Designing a minibinder against a VapC9 PIN-like protein

An arginine on a loop, with a second arginine right beside it, is the landmark of this site. Its side chain offers both a long stem for nonpolar contact and a charged tip for hydrogen bonds. The target is a VapC9 PIN-like domain-containing protein from Nitrosopumilaceae, and the binder has 63 residues in three helices.

Target sequence: MARVVCDTSFLIHLATRRIHNIDSLEAEVGQVRFAVPLQVVSELRGLRRDPARSAGAGAALERAAPMERIKIPGDTADGALAAHAGSGVIIATMDRGLKRRVREAGGSVMSFHGDRIVLETH

Starting binder: NEEEEELDEEFFSQFSKKLLEAVLNRFRAFYADEAASDEPGAEEDAKTLARQIRAVKKILAKR

A model of the two together, with the target as the first chain:
């Protein structure tokens, strides 16, 4: 079982894009359990107050509803995720900067490649 | 795969107009980021985003 910690960018993609391999993801990357930091939930709730972003943030919160909420140290979502990254940790993100920081810390990155979710090799 | 575009349209047709408009704006920003990126998978992701942008625009034009 692989726990995957999601950032805001990944959750919006997950809620809004058609994913070719969603039904076969476990066969491709192992059994996956998504988790969402409280800071990411707070960020999404903040986006709900922006009329232009409200619908997308709402979809992301709905998709995240069954996910485990986790508490990790840090004030911002990006800072908390970067500090949480390390050996044995999978961070799901589309943010180039965060991907680099996760890999530098020894963690693994999960992201969208086209219409598929992939675990990027390290 | 030509069937991928039809599947995209079927998927997005379930979204409300308000969600489709938000998605279109977000997808355009995502496309710009991926098109400028040299990260693994970025080129493939940009192509997929362009395809899905077309599907969303097509549905919005009908509404």

Every structure and binding verdict here comes from computation, not experiment.

The landmark is the target's Arg17, flanked by Thr16 and Arg18. The binder's first helix lies against this stretch, its second reaches the target's Ile12, His13 and Ala55, and its third meets Gly114 and Asp115. All mutations are in the binder, and each mutant is compared with the parent sequence, the best design so far.

Q: Is the mutant with Phe12 to Ser, Leu19 to Thr and Thr48 to Arg a better binder than the parent sequence?

A: No, it is predicted to be poorer, and the parent stays. It has no reliable modelled pose, so we can only infer why. Thr19 shrinks a side chain that rests on the target's Ala55 and Ala59, while Arg48 brings bulk and positive charge near its Arg17.

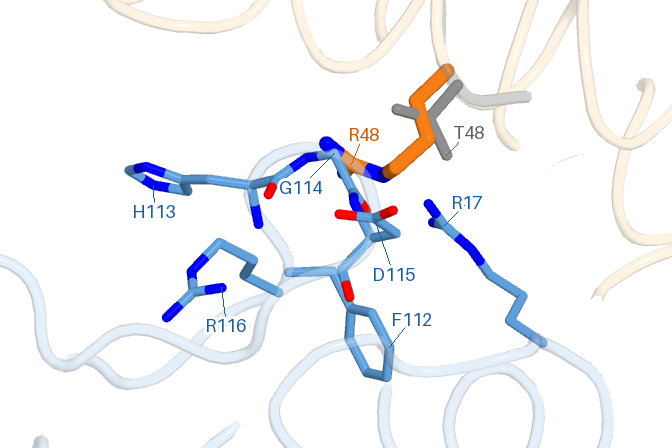
Thr48 to Arg, overlaid on the parent's pose near the target's Arg17, Gly114 and Asp115, with the old side chain gray, the new one orange and target residues blue. Each close-up shows one of several predicted models, with close polar atoms joined by dashes; the text goes by what most predictions agree on, which may be fewer bonds.

Q: Does binding get worse or better with Thr48 to Ser alone?

A: Much better, the prediction says. In the third helix, threonine simply rests against the target's Gly114 and Asp115. Serine keeps the Gly114 contact and hydrogen-bonds to Arg17 and Asp115, and the binder's Gln52 also bonds to Asp115. Shedding a methyl group probably lets the hydroxyl settle into a tight polar spot. Ser48 is carried forward.

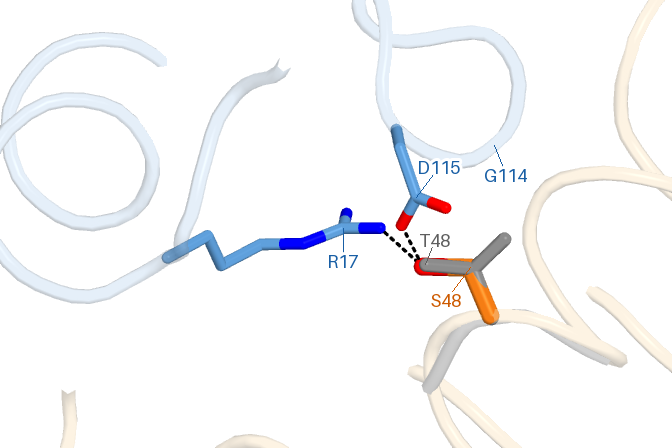
Thr48 to Ser, beside the target's Arg17, Gly114 and Asp115.

Q: Do Phe11 to Ile, Phe27 to Tyr and Ser48 to Asn strengthen or weaken the complex?

A: They weaken the predicted complex greatly, leaving no trustworthy pose, and are dropped. In the parent sequence all these positions touch the target's Arg17, so the mutant may disturb its surroundings from several sides.

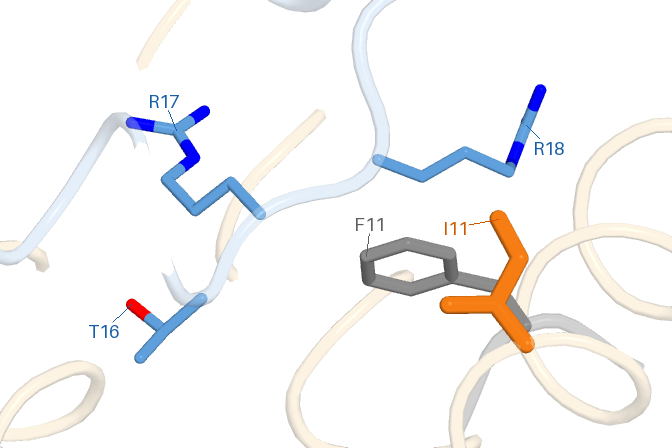
Phe11 to Ile, overlaid on the parent's pose by the target's Thr16, Arg17 and Arg18.

Q: Do Glu4 to Asp, Phe30 to Trp and Asp45 to Asn make a better binder?

A: Yes, by prediction, and all are kept. In the second helix, Phe30 touches only the target's His13, whereas tryptophan's broader ring also covers Ile12 and Arg17. Asn45 gives up a salt bridge with Arg17 but hydrogen-bonds to the target's backbone at Phe112 and Gly114; unlike aspartate, its amide can donate hydrogens. Asp4 retains the salt bridge with Arg18. We cannot assign the credit to any one mutation.

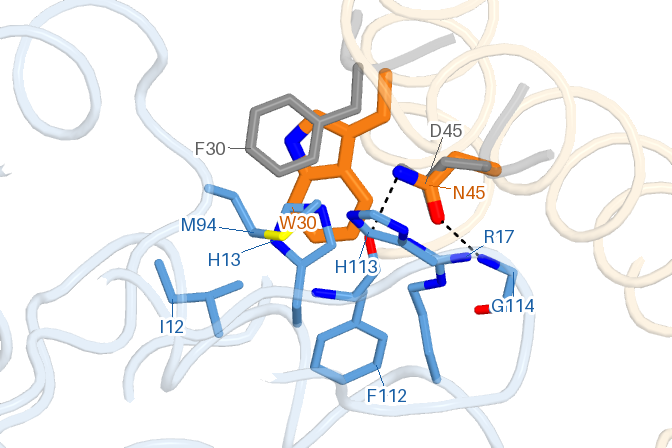
Asp45 to Asn and Phe30 to Trp, with the target's Ile12, His13, Arg17, Phe112 and Gly114.

Q: Which way does binding go with Phe12 to Tyr and Ala29 to Glu?

A: Better, the model suggests, and this mutant becomes the parent sequence. Phe12, in the first helix, only grazes the target's Thr16, while tyrosine lies against it and hydrogen-bonds to its backbone. Ala29 has no lasting contact, but glutamate reaches the target's Arg53 for a salt bridge. Either or both may be responsible.

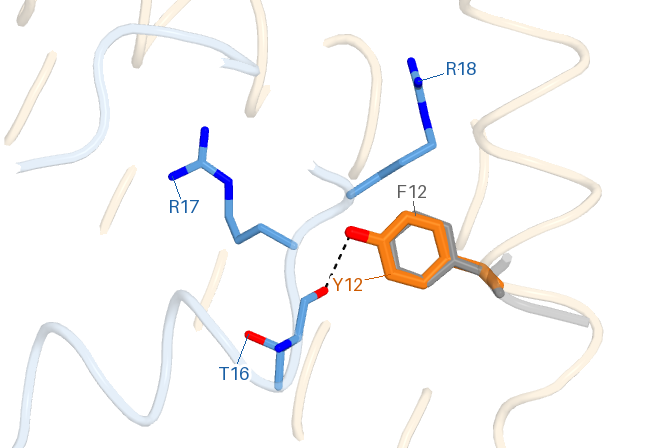
Phe12 to Tyr, near the target's Thr16, Arg17 and Arg18.

Q: Is the complex stronger or weaker with Tyr12 to Phe and Trp30 to Met?

A: Far weaker, as computed, so the parent stays. Without the hydroxyl, the backbone bond to the target's Thr16 disappears, and flexible methionine touches His13 without covering Ile12 or Arg17. Elsewhere, the binder's Asp33 loses a salt bridge with the target's Arg96, and Gln52 a hydrogen bond to Arg17, suggesting a wider loosening.

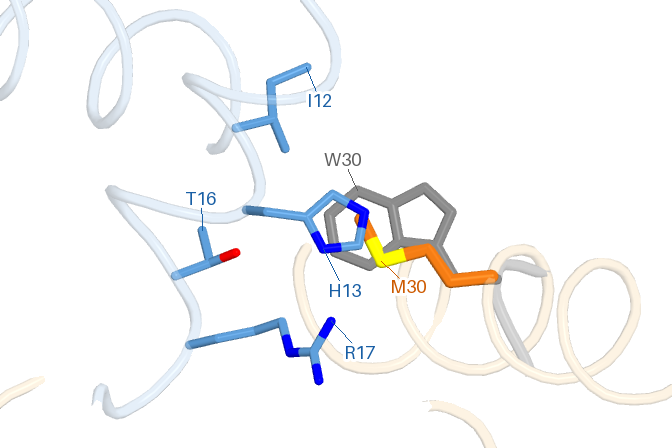
Trp30 to Met, with the target's Ile12, His13, Thr16 and Arg17.

Q: Does the mutant with Phe11 to Leu, Glu39 to Leu and Pro40 to Phe outdo the parent sequence?

A: No, it is expected to bind less well and is set aside. Phe11 spans the target's Arg17 and Arg18, but leucine reaches only Arg18; a flat ring probably suits arginines better. In the binder's loop, Leu39 still touches the target's Arg96, while Phe40 rests on His113 without the earlier backbone hydrogen bond.

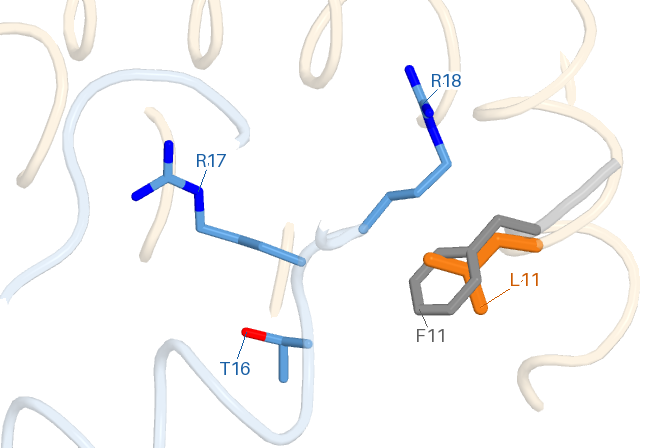
Phe11 to Leu, beside the target's Thr16, Arg17 and Arg18.

Q: Does binding improve or suffer with Phe15 to Asp, Ala22 to Trp and Glu39 to Met?

A: It suffers badly in the prediction, and none is kept. Asp15 abandons phenylalanine's contact with the target's Thr16, and Met39 remains on Arg96. Trp22 gains contacts with the target's Ile12, Ala52, Ala55 and Gly56, yet the binder's Leu19 slips off Ala59 and Tyr12 lies less closely on Thr16. New contacts need not repay those lost.

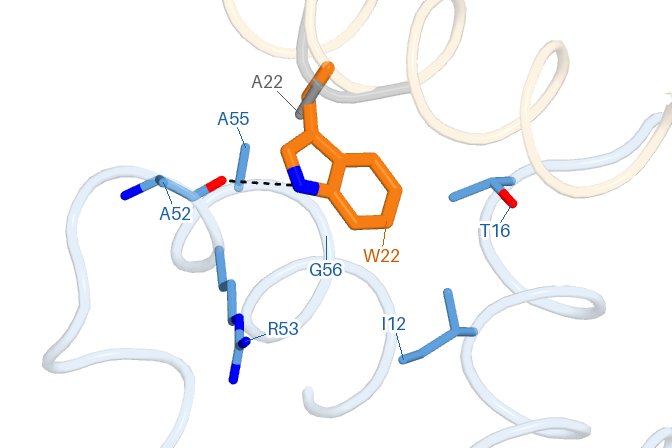
Ala22 to Trp, among the target's Ile12, Ala52, Ala55 and Gly56.

Q: Does Pro40 to Glu strengthen or weaken the complex?

A: Neither, according to the model, so Pro40 stays. Glutamate only brushes the target's His113, and the backbone hydrogen bond is gone. That bond apparently contributes little.

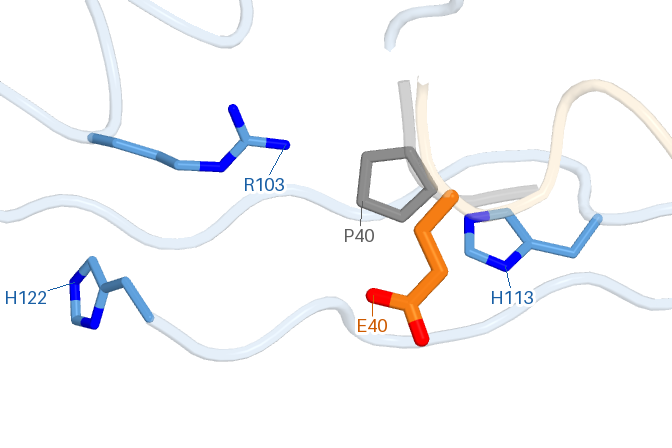
Pro40 to Glu, near the target's Arg103, His113 and His122.

Q: Is the version with Leu7 to Met, Ala22 to Leu and Leu49 to Phe a better binder?

A: No, it is predicted to be much poorer and is discarded. Met7 and Phe49 keep the contacts with the target's Arg18 and Arg17, respectively. Leu22 presses on the target's Ala55, which alanine hardly touches, and the binder's Leu19 loses both Ala55 and Ala59. As with tryptophan, bulk at position 22 may push the second helix away, though neither is tested alone.

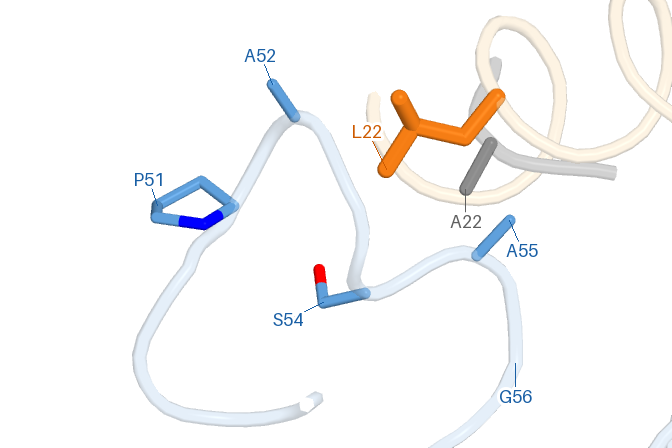
Ala22 to Leu, beside the target's Ala52, Ala55 and Gly56.

Q: Is binding worse or better with Glu29 to Gln and Glu39 to Pro?

A: Worse, as modelled, and the parent stands. Neutral glutamine loses the salt bridge with the target's Arg53. Pro39 still touches the target's Arg96, but the binder's Asp33 no longer pairs with that arginine. The lost charge, a stiffer loop or both could explain this.

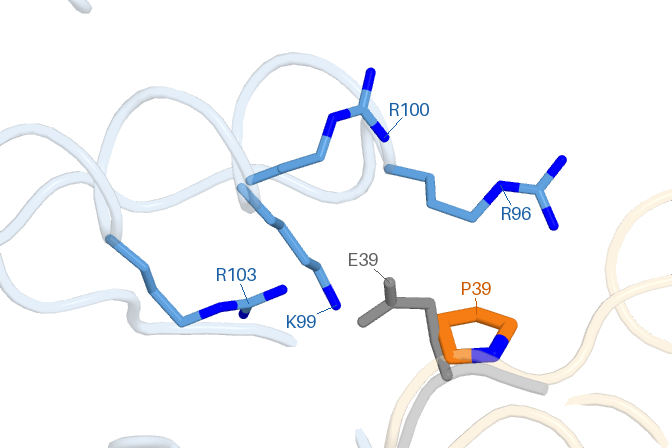
Glu39 to Pro, near the target's Arg96, Lys99 and Arg103.

Q: What do Arg26 to Leu and Gln52 to Glu do to the strength of the complex?

A: Little, by prediction, and they are not adopted. Leu26 stays against the target's Arg53 without the like-charge repulsion, and Glu52 turns a hydrogen bond with Arg17 into a salt bridge. However, the binder's Ser48 loses its bond to Asp115, so gains and losses may cancel.

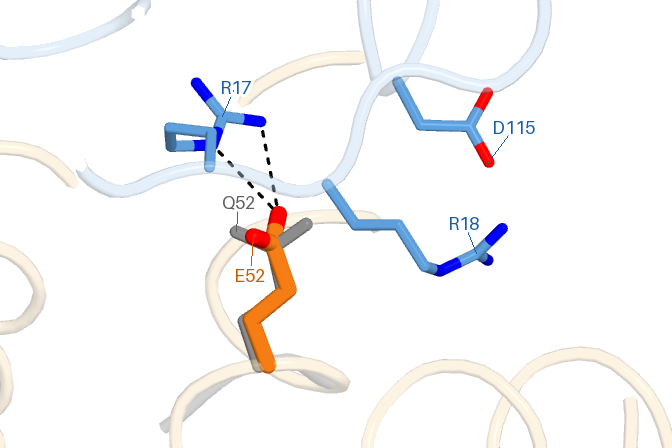
Gln52 to Glu, with the target's Arg17, Arg18 and Asp115.

Q: Does Glu44 to Ala give a better binder?

A: No, the two are predicted to be on par, and Glu44 remains. Either side chain only skims the target's His113 and Gly114 from the third helix, so there seems little to lose.

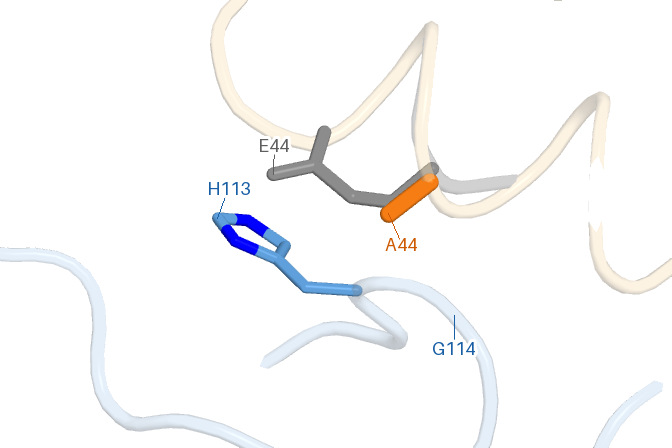
Glu44 to Ala, beside the target's His113 and Gly114.

Q: Does binding get worse or better with Asp4 to Glu and Ala22 to Ser?

A: Neither, the calculation suggests, so the parent stays. Glu4 keeps the salt bridge with the target's Arg18 and adds hydrogen bonds with Arg18 and His20, while little Ser22 bonds to the backbone of Ala52. The contacts do not explain why this brings no gain.

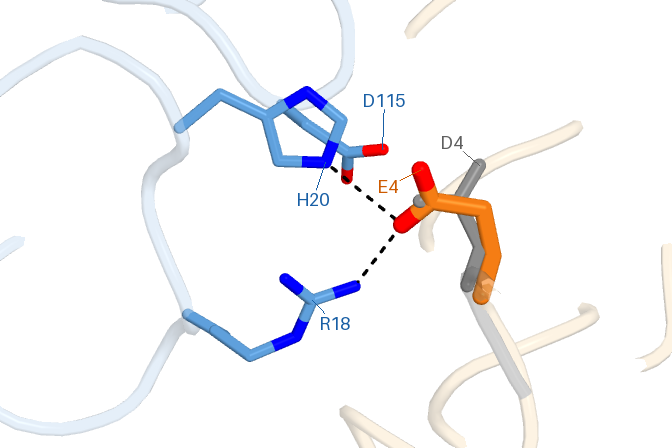
Asp4 to Glu, with the target's Arg18, His20 and Asp115.

Q: Do Glu39 to Asp and Ser48 to Leu strengthen or weaken the complex?

A: They weaken it sharply in the model and are dropped. Asp39 gains a salt bridge with the target's Lys99 but sits near the like-charged Glu120. Leu48 cannot make serine's hydrogen bonds to the target's Arg17 and Asp115, and the binder's Arg51 loses its salt bridge with Asp115. Leucine is the likelier cause, since even threonine fares much worse here than serine.

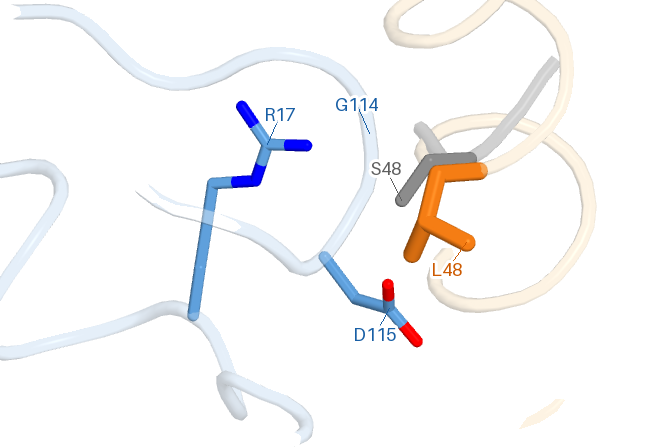
Ser48 to Leu, against the target's Arg17, Gly114 and Asp115.

Q: Is the Pro40 to Thr mutant a better binder than the parent sequence?

A: No, their predicted binding is about equal, and proline stays. Like glutamate, threonine gives up the backbone bond and only grazes the target's His113, again suggesting a tolerant position.

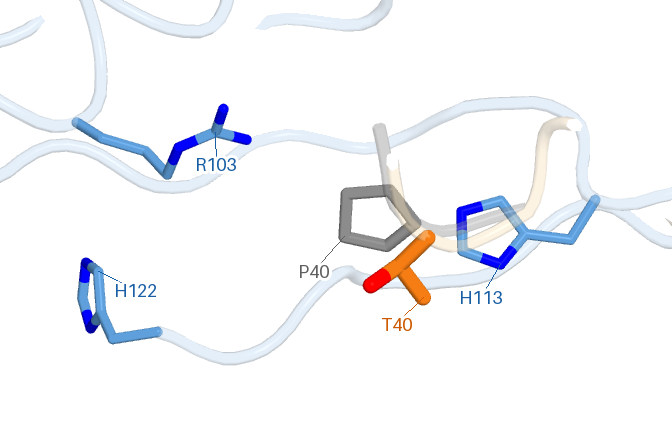
Pro40 to Thr, near the target's Arg103, His113 and His122.

The best design overall carries Glu4 to Asp, Phe12 to Tyr, Ala29 to Glu, Phe30 to Trp, Asp45 to Asn and Thr48 to Ser. It is predicted to bind far better than the starting design, with a confidently modelled interface.

Final binder: NEEDEELDEEFYSQFSKKLLEAVLNRFREWYADEAASDEPGAEENAKSLARQIRAVKKILAKR

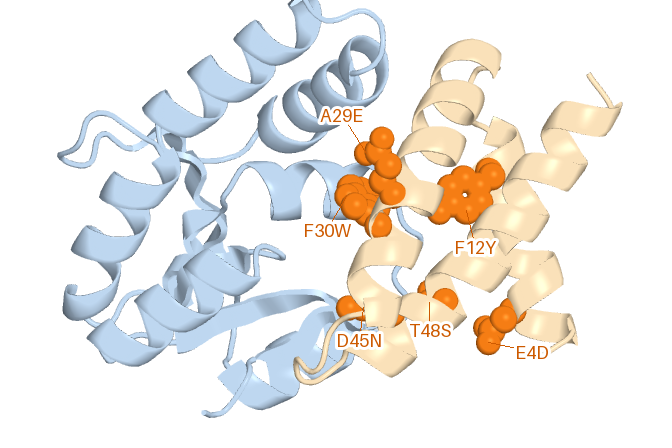
The final complex, with the target pale blue, the binder pale orange and side chains that differ from the start as orange spheres.

What does this target want? The predictions favor a binder that surrounds the target's Thr16, Arg17 and Arg18. The clearest preference is for a small hydroxyl at binder position 48, where serine links the target's Arg17 and Asp115. On evidence from combined mutations, they also favor the binder's aromatic Phe11, Tyr12, Phe15 and Phe27 around that stretch, broad Trp30 over the target's Ile12, His13 and Arg17, and Asn45 bonded to the target's backbone. Acidic residues at binder positions 4, 8, 29 and 33 pair with the target's Arg18, Arg53 and Arg96.

Binder positions 40 and 44 tolerate the changes tried. The predictions argue against anything larger than serine at 48 and, less firmly, against shrinking the aromatic rings or adding bulk at 22, which may dislodge the binder's Leu19 from the target's Ala55 and Ala59.